Side-chain changes at a nanobody interface with an actinomycete DUF6262 family protein

The surface that the binder covers on this DUF6262 family protein from Actinomycetes is mostly helical, with a short stretch of loop at one side. It mixes small nonpolar and hydroxyl-bearing side chains with a tyrosine, arginines and a glutamate. The binder is a nanobody (VHH) of 113 residues. Nothing here was measured, and both the structures and the effects of mutations are computational predictions.

Target sequence: MTTTPTATRTAAALNARRSGIEKMLDRIREALRQMRRERAKITVAAVARRADVSRTFLYQNPTARQLVEDAATATSGQRVRDQAE

Starting nanobody sequence: DVQLQASGGGSVQAGGSLRLSCVASQNISSIGWLGWYRQVPGSQRERVALIVMGRTEYAGSVEGRFTISRDNAKNSIYLQMNNLKPEDSAVYYCRALDDGDYWGQGTQVTVSS

A model of the two together, with the target as the first chain:
Amino acid sequence: MTTTPTATRTAAALNARRSGIEKMLDRIREALRQMRRERAKITVAAVARRADVSRTFLYQNPTARQLVEDAATATSGQRVRDQAE
Amino acid sequence: DVQLQASGGGSVQAGGSLRLSCVASQNISSIGWLGWYRQVPGSQRERVALIVMGRTEYAGSVEGRFTISRDNAKNSIYLQMNNLKPEDSAVYYCRALDDGDYWGQGTQVTVSS
């Protein structure tokens, strides 16, 4: 512990940023749960609107991107099977 | 609406190469998520390669062998597949995910030993 007051402020700033990111991810998870129950199409635009997050966040955050991709792929596979022909 | 037309599949011996193409009906320069996926019968489609906000990502099983690219002037995305293996045999689908979720019709790749 070389610089306790500075390290404490840096830690608080990192925790605040992490908390904000986790809140956005939680909103995405909730939006996806609701959209799955509704059998809604999962798209980047729809999730961004529903979860109140930017499209950029959905593209750049690896966890957000994986959540949207997995949900959209599962829904598309189901729709393709339902609309075969 | 974006319509995607995939082509370039075929039969090839292990170690060979193929180049897949996917032509979009509209300008794709603003689409932030483009990719190639593949599916064998009885399985879910799996990600092979993505372009997301200009950054490429690959499945571990194809990294170093496959290259995804785009040509905005031709409204096209490509998948160059080198050193093909029998386990690469699948139907390959291109995808655009943004305001909608659009898939190409698929192109069969068959790699024989």

Residues are numbered sequentially along each chain, without an antibody numbering scheme. The nanobody initially meets the target through its three binding loops, CDR1 to CDR3, and several framework residues. Each mutant is made from the working design, the best so far, and is compared with it.

1. D98->A removes a carboxylate from CDR3. The aspartate forms a salt bridge with target R55 and a hydrogen bond with target Y59, while its backbone bonds to that of target V44 and A45. Computational scoring places the mutant below the working design. No reliable binding arrangement emerges, so its contacts are unknown, but alanine cannot make either side-chain bond, and these may help to anchor the loop.

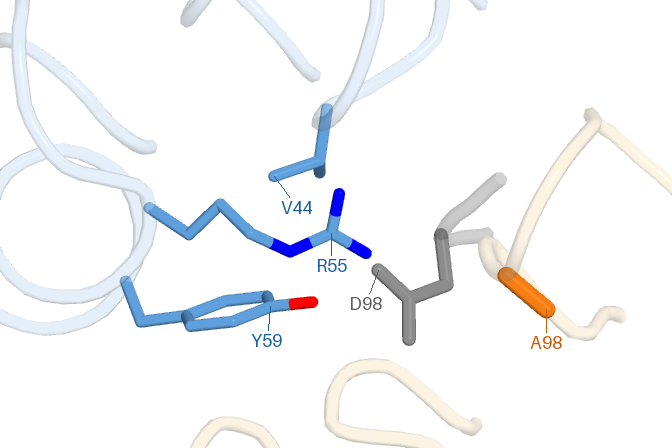
D98->A laid onto the earlier design's pose, with the old side chain gray, the new one orange and target V44, R55 and Y59 blue. Each close-up shows one of several predicted models, with close polar atoms joined by dashes; the description keeps to bonds found in a majority of the models.

2. W33->Y puts a smaller aromatic ring in CDR1, where tryptophan rests against target V44, Y59, R65 and E69. Once it is introduced, the nanobody is predicted to bind more weakly. The model cannot place it with confidence. A single ring probably fails to span the surface covered by the fused rings of tryptophan.

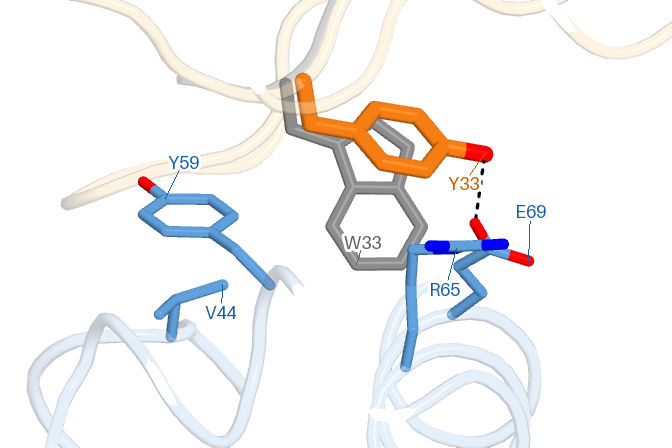
W33->Y with target V44, Y59, R65 and E69.

3. M53->L replaces a flexible CDR2 side chain, in contact with target Y59, with a branched one. The modeled complex suggests essentially unchanged binding, and methionine is kept. Leucine touches both Y59 and Q60 of the target, while binder L97 loses contact with target T43 and binder W103 with target S76. Either nonpolar side chain seems adequate here.

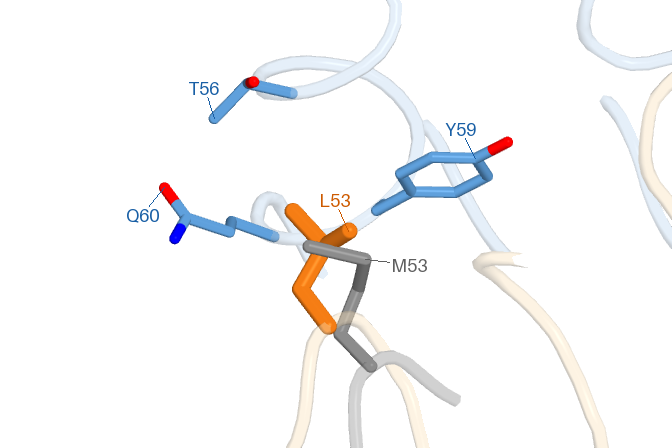
M53->L with target T56, Y59 and Q60.

4. R95->K keeps the positive charge of a CDR3 residue that hydrogen-bonds to target T73. With lysine installed, the nanobody is expected to be a far inferior binder. Its position on the target becomes uncertain. Charge alone appears insufficient, and the longer reach or flat, multiply bonding guanidinium group of arginine may be needed.

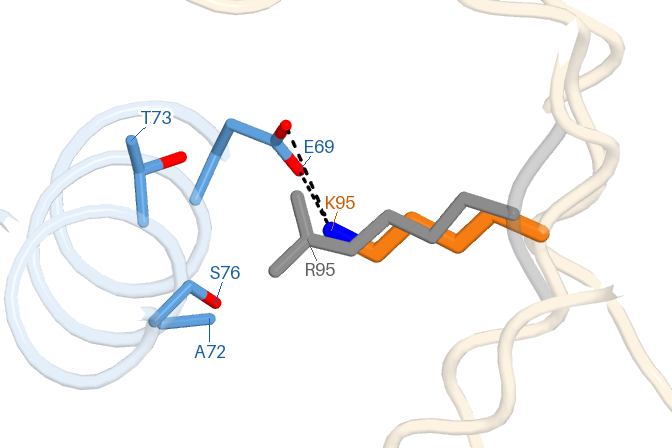
R95->K with target E69, A72, T73 and S76.

5. L97->K introduces a charge in CDR3, where leucine lies against target T43, V44 and A72. The prediction places this mutant far below the working design and yields no dependable complex. Burying a charge among these small, uncharged residues would be costly, although the loss of leucine's shape could matter as much.

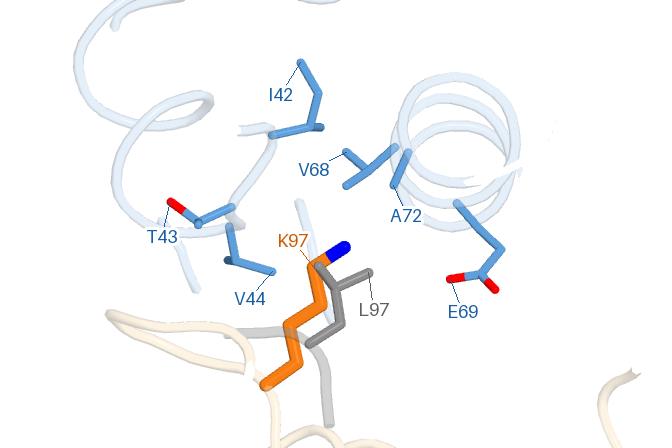
L97->K with target I42, T43, V44, V68, E69 and A72.

6. G32->E adds a side chain to a CDR1 position that only grazes target Y59. The nanobody becomes a tighter binder in the prediction, and this mutant becomes the working design. Glutamate packs against Y59, and binder M53 gains contact with target T56, although binder L97 no longer packs against target V44, nor binder W103 against target S76. The gain plausibly comes from covering more of the tyrosine, since the new carboxylate forms no salt bridge.

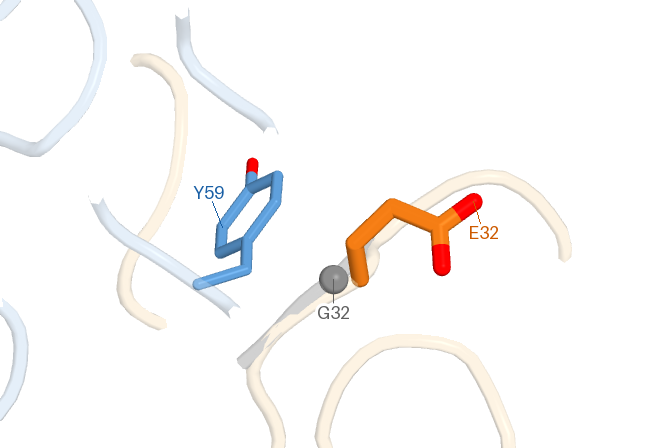
G32->E with target Y59.

7. D101->E lengthens an acidic CDR3 side chain by one methylene. In the working design, the aspartate only brushes target K41, I42, T43, A72 and S76. The model suggests that the mutation greatly loosens binding, and it settles on no convincing arrangement. Such light contacts do not explain the loss, though aspartate may help to hold the loop in shape.

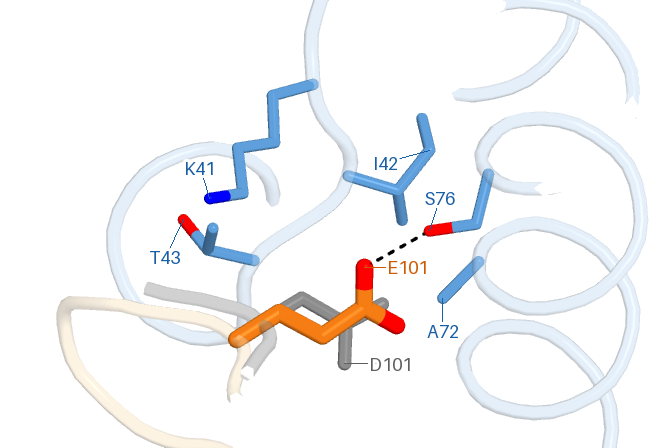
D101->E with target K41, I42, T43, A72 and S76.

8. D99->A removes the CDR3 carboxylate that joins binder D98 in pairing with target R55. With alanine installed, the nanobody is expected to be an inferior binder. The new residue makes only a glancing contact with target T43. Binder M53 also leaves target T56, and binder D98 loses its backbone bond to target A45. The salt bridge from D99 therefore seems to steady the neighboring part of the loop as well.

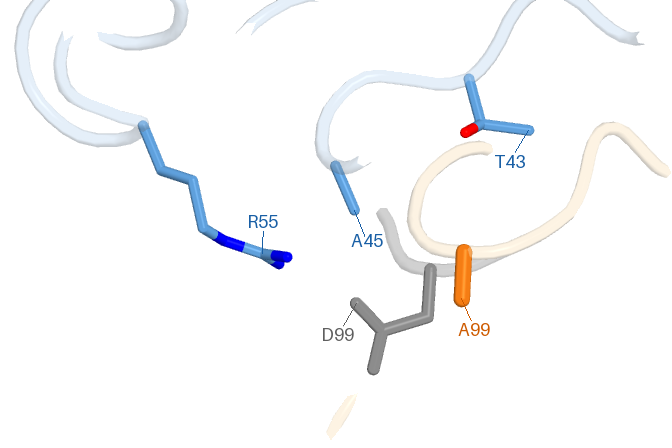
D99->A with target T43, A45 and R55.

9. D98->G deletes the side chain that bonds to target R55 and Y59, at the position whose backbone pairs with target V44 and A45. Computational scoring puts the mutant below the working design. Glycine retains none of these bonds and merely skims target T43 and V44, while binder L97 loses target A72. Taken with the alanine mutant, this suggests that the aspartate side chain helps to present the backbone for pairing.

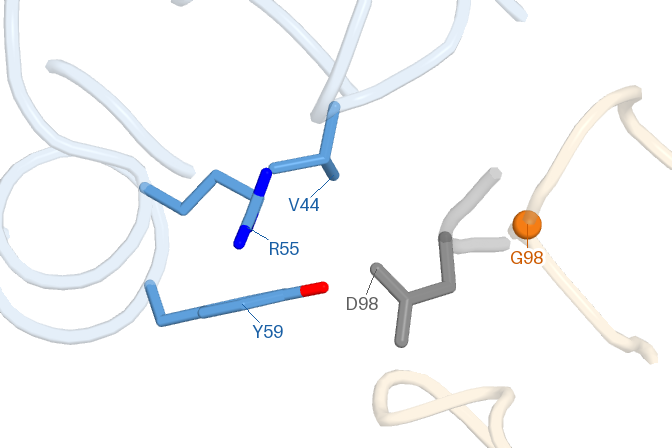
D98->G with target V44, R55 and Y59.

10. L97->I moves the branch point of a CDR3 side chain that now packs against target A72. Once this mutation is introduced, predicted binding becomes much weaker, and no trustworthy complex is obtained. Isoleucine matches leucine in size and is just as nonpolar, so the requirement is probably one of shape. Branching next to the backbone may crowd the site or distort the loop.

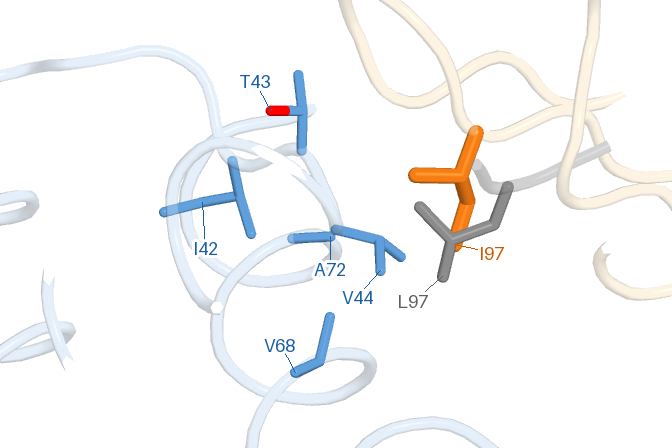
L97->I with target I42, T43, V44, V68 and A72.

11. V52->F places a large ring in CDR2, where valine sits against target Y59 and R65. The calculation indicates much looser binding than in the working design. The nanobody cannot be positioned reliably, most likely because the space beside these two target residues is too small for phenylalanine.

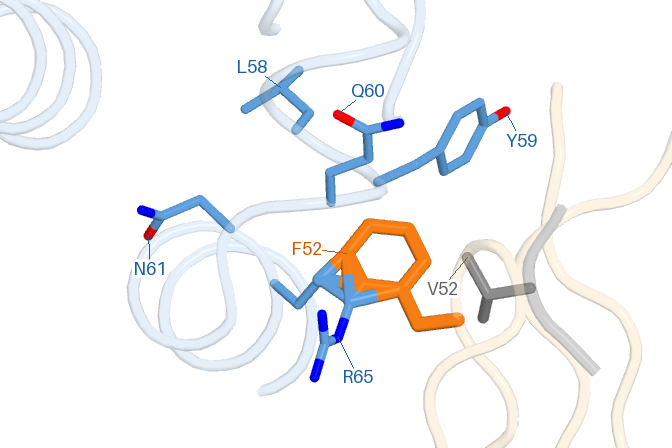
V52->F with target L58, Y59, Q60, N61 and R65.

12. W33->I exchanges the CDR1 tryptophan, which covers target V44, Y59, R65 and E69, for an aliphatic residue. With isoleucine installed, the nanobody is predicted to be a far poorer binder. Its placement is unresolved. As with tyrosine, the replacement probably lacks the breadth to cover this patch, and it also offers no flat face to the target's tyrosine and arginine.

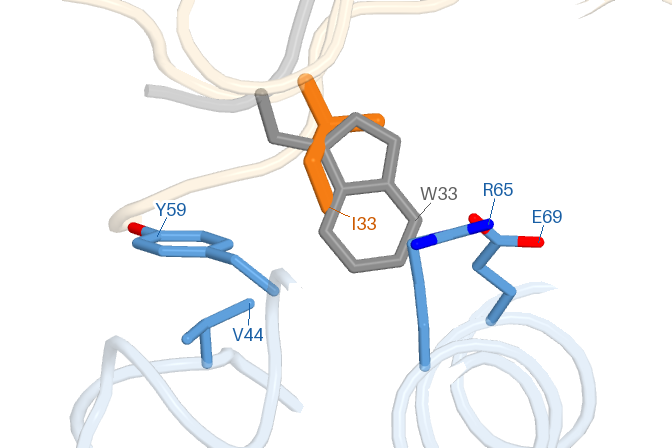
W33->I with target V44, Y59, R65 and E69.

13. E32->T replaces the CDR1 glutamate lying against target Y59 with a short, neutral residue. The prediction ranks this mutant above the working design, and it is carried forward. Threonine maintains the contact with Y59, while binder D98 loses its salt bridge with target R55. The contacts do not explain the improvement, but a compact side chain may cover the ring without the cost of confining a long, charged one.

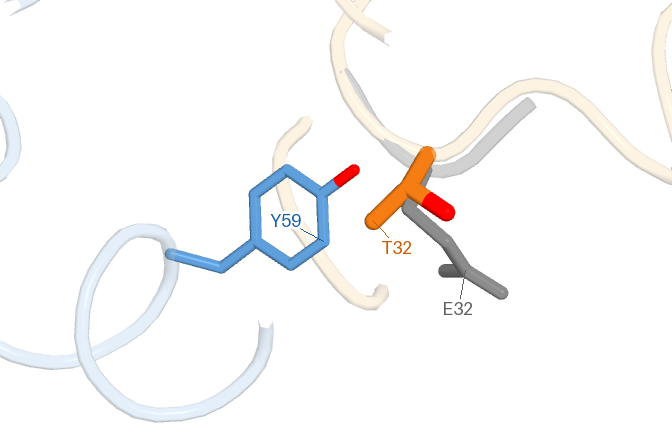
E32->T with target Y59.

14. V52->A trims the CDR2 valine that meets target Y59 and R65. The nanobody becomes a weaker binder in the model. Alanine scarcely reaches either residue, and binder framework residue R47 trades a hydrogen bond with target Q66 for packing against target E69. With phenylalanine also disfavored, the site appears to suit a side chain of about valine's size.

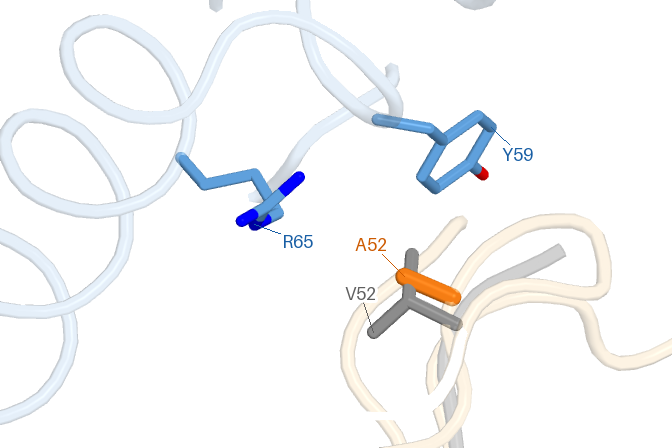
V52->A with target Y59 and R65.

15. W33->I is tried again, now alongside binder T32, with the tryptophan still contacting target V44, Y59, R65 and E69. The model suggests that binding loosens sharply, and again it finds no credible arrangement. The neighboring threonine apparently cannot make up for the missing ring system.

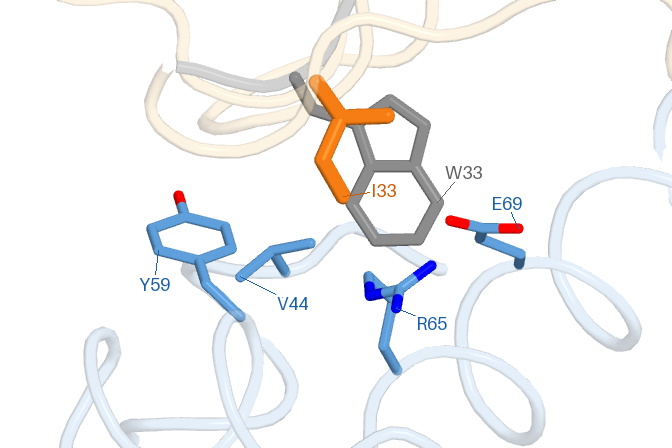
W33->I with target V44, Y59, R65 and E69.

16. L50->Y introduces a phenol ring in CDR2, where leucine lies at the edge of contact with target R65 and E69. With tyrosine installed, the nanobody is expected to be a superior binder, and the mutant becomes the working design. Tyrosine hydrogen-bonds to R65 and packs against E69. Its longer reach and polar tip probably suit this charged patch, supplying a bond that leucine cannot make.

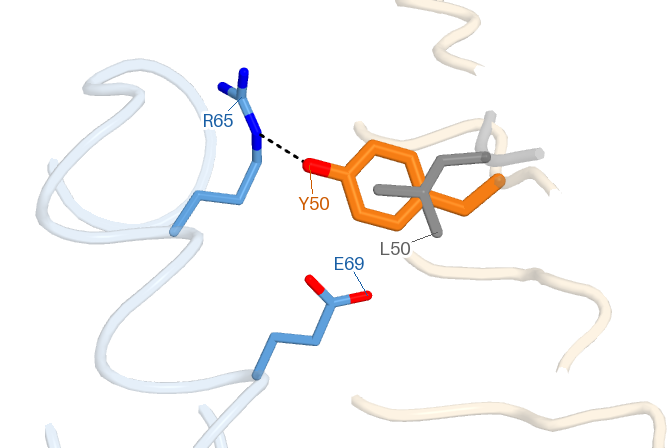
L50->Y with target R65 and E69.

17. L97->N substitutes a polar amide for the CDR3 leucine, which in this design contacts target T43 and A72. Computational scoring places the mutant far below the working design, with no well-defined complex. Asparagine branches at the same point as leucine but is planar and polar, which suggests that the site needs nonpolar bulk as well as a particular shape.

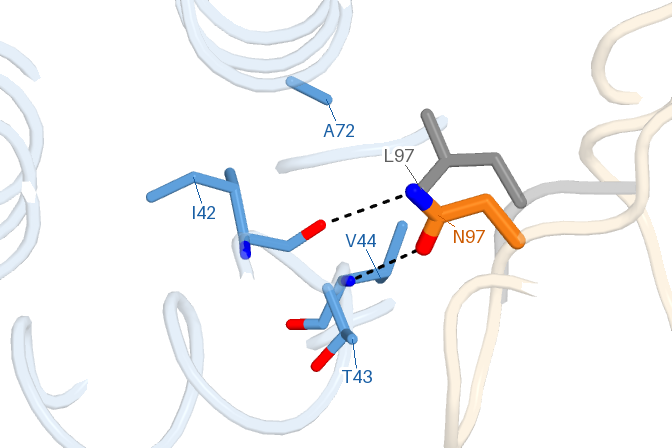
L97->N with target I42, T43, V44 and A72.

18. L97->M offers an unbranched, nonpolar side chain in place of the leucine contacting target T43 and A72. Once it is introduced, the nanobody is predicted to bind much more weakly. Methionine packs against target V44 instead, and binder D101 loses a hydrogen bond to target S76. Together with lysine, isoleucine and asparagine, this result points to a close fit that only leucine, among the residues tried, provides.

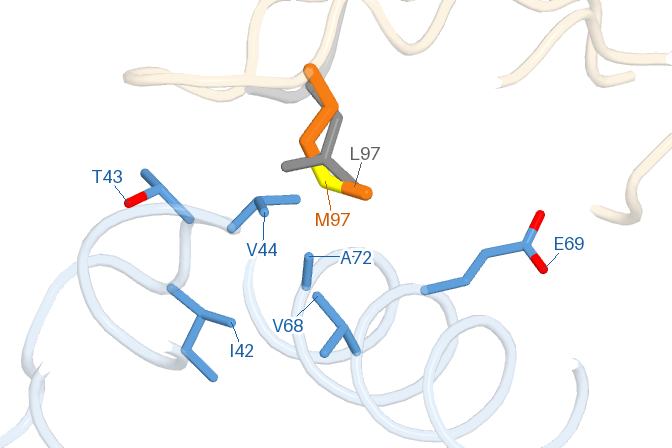
L97->M with target I42, T43, V44, V68, E69 and A72.

19. T32->D puts a short acidic side chain in CDR1, where threonine rests on target Y59. The modeled complex suggests much looser binding. Aspartate still contacts Y59, and binder D98 regains its salt bridge with target R55, but binder Y50 loses its interactions with target R65 and E69, and binder L97 leaves target T43. Negative charge alone is an unlikely cause, because glutamate improved on glycine. A carboxylate held so near the backbone may instead shift how the nanobody sits.

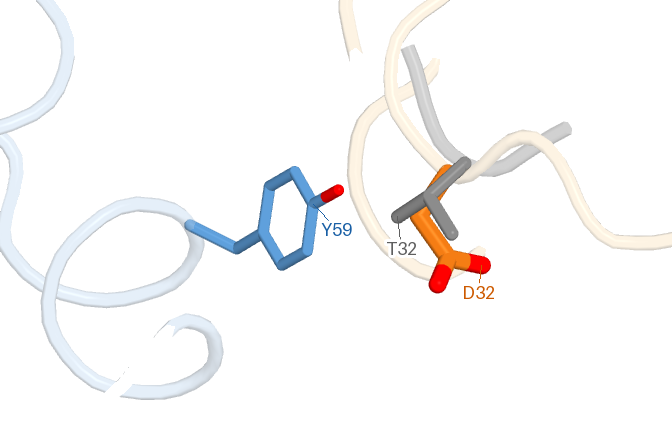
T32->D with target Y59.

The best design overall is the mutant from paragraph 16, which differs from the start by G32->T and L50->Y. It is predicted to bind far better than the starting nanobody, and its interface is modeled with confidence.

Final nanobody sequence: DVQLQASGGGSVQAGGSLRLSCVASQNISSITWLGWYRQVPGSQRERVAYIVMGRTEYAGSVEGRFTISRDNAKNSIYLQMNNLKPEDSAVYYCRALDDGDYWGQGTQVTVSS

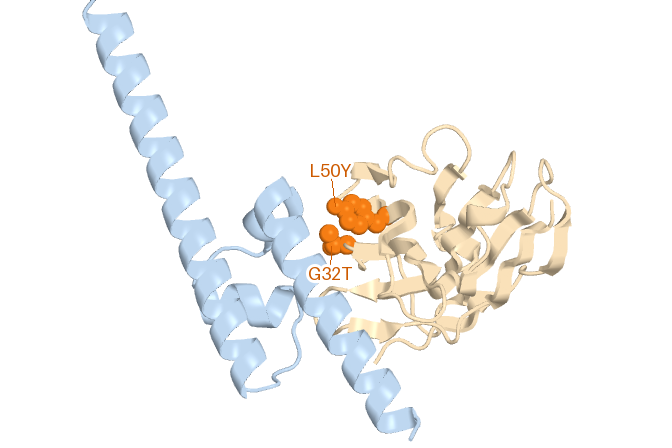
The whole final complex, with the target pale blue, the binder pale orange and the side chains that differ from the start shown as orange spheres.

The predictions favor a binder that covers target Y59, R65 and E69 with closely fitted side chains. On the nanobody, this means a broad tryptophan at position 33, a compact, neutral threonine at 32, valine at 52 and a hydrogen-bonding tyrosine at 50, with either methionine or leucine at 53. Binder Y37 and R47 also bond to target E69, and binder E57 to target R65, though their contributions are untested.

In CDR3, the predictions favor leucine at 97 against target T43 and A72, arginine at 95 for target T73, and aspartates at 98, 99 and 101. Binder D98 bonds to target Y59 and the backbone of V44 and A45, D99 pairs with target R55, and D101 bonds to target S76. The changes to avoid are shrinking W33, enlarging or trimming V52, placing aspartate at 32, removing the carboxylate at 98 or 99, and making even conservative substitutions at 95, 97 or 101. The predicted gains arise where the starting nanobody only lightly touches the target, beside contacts that are already established.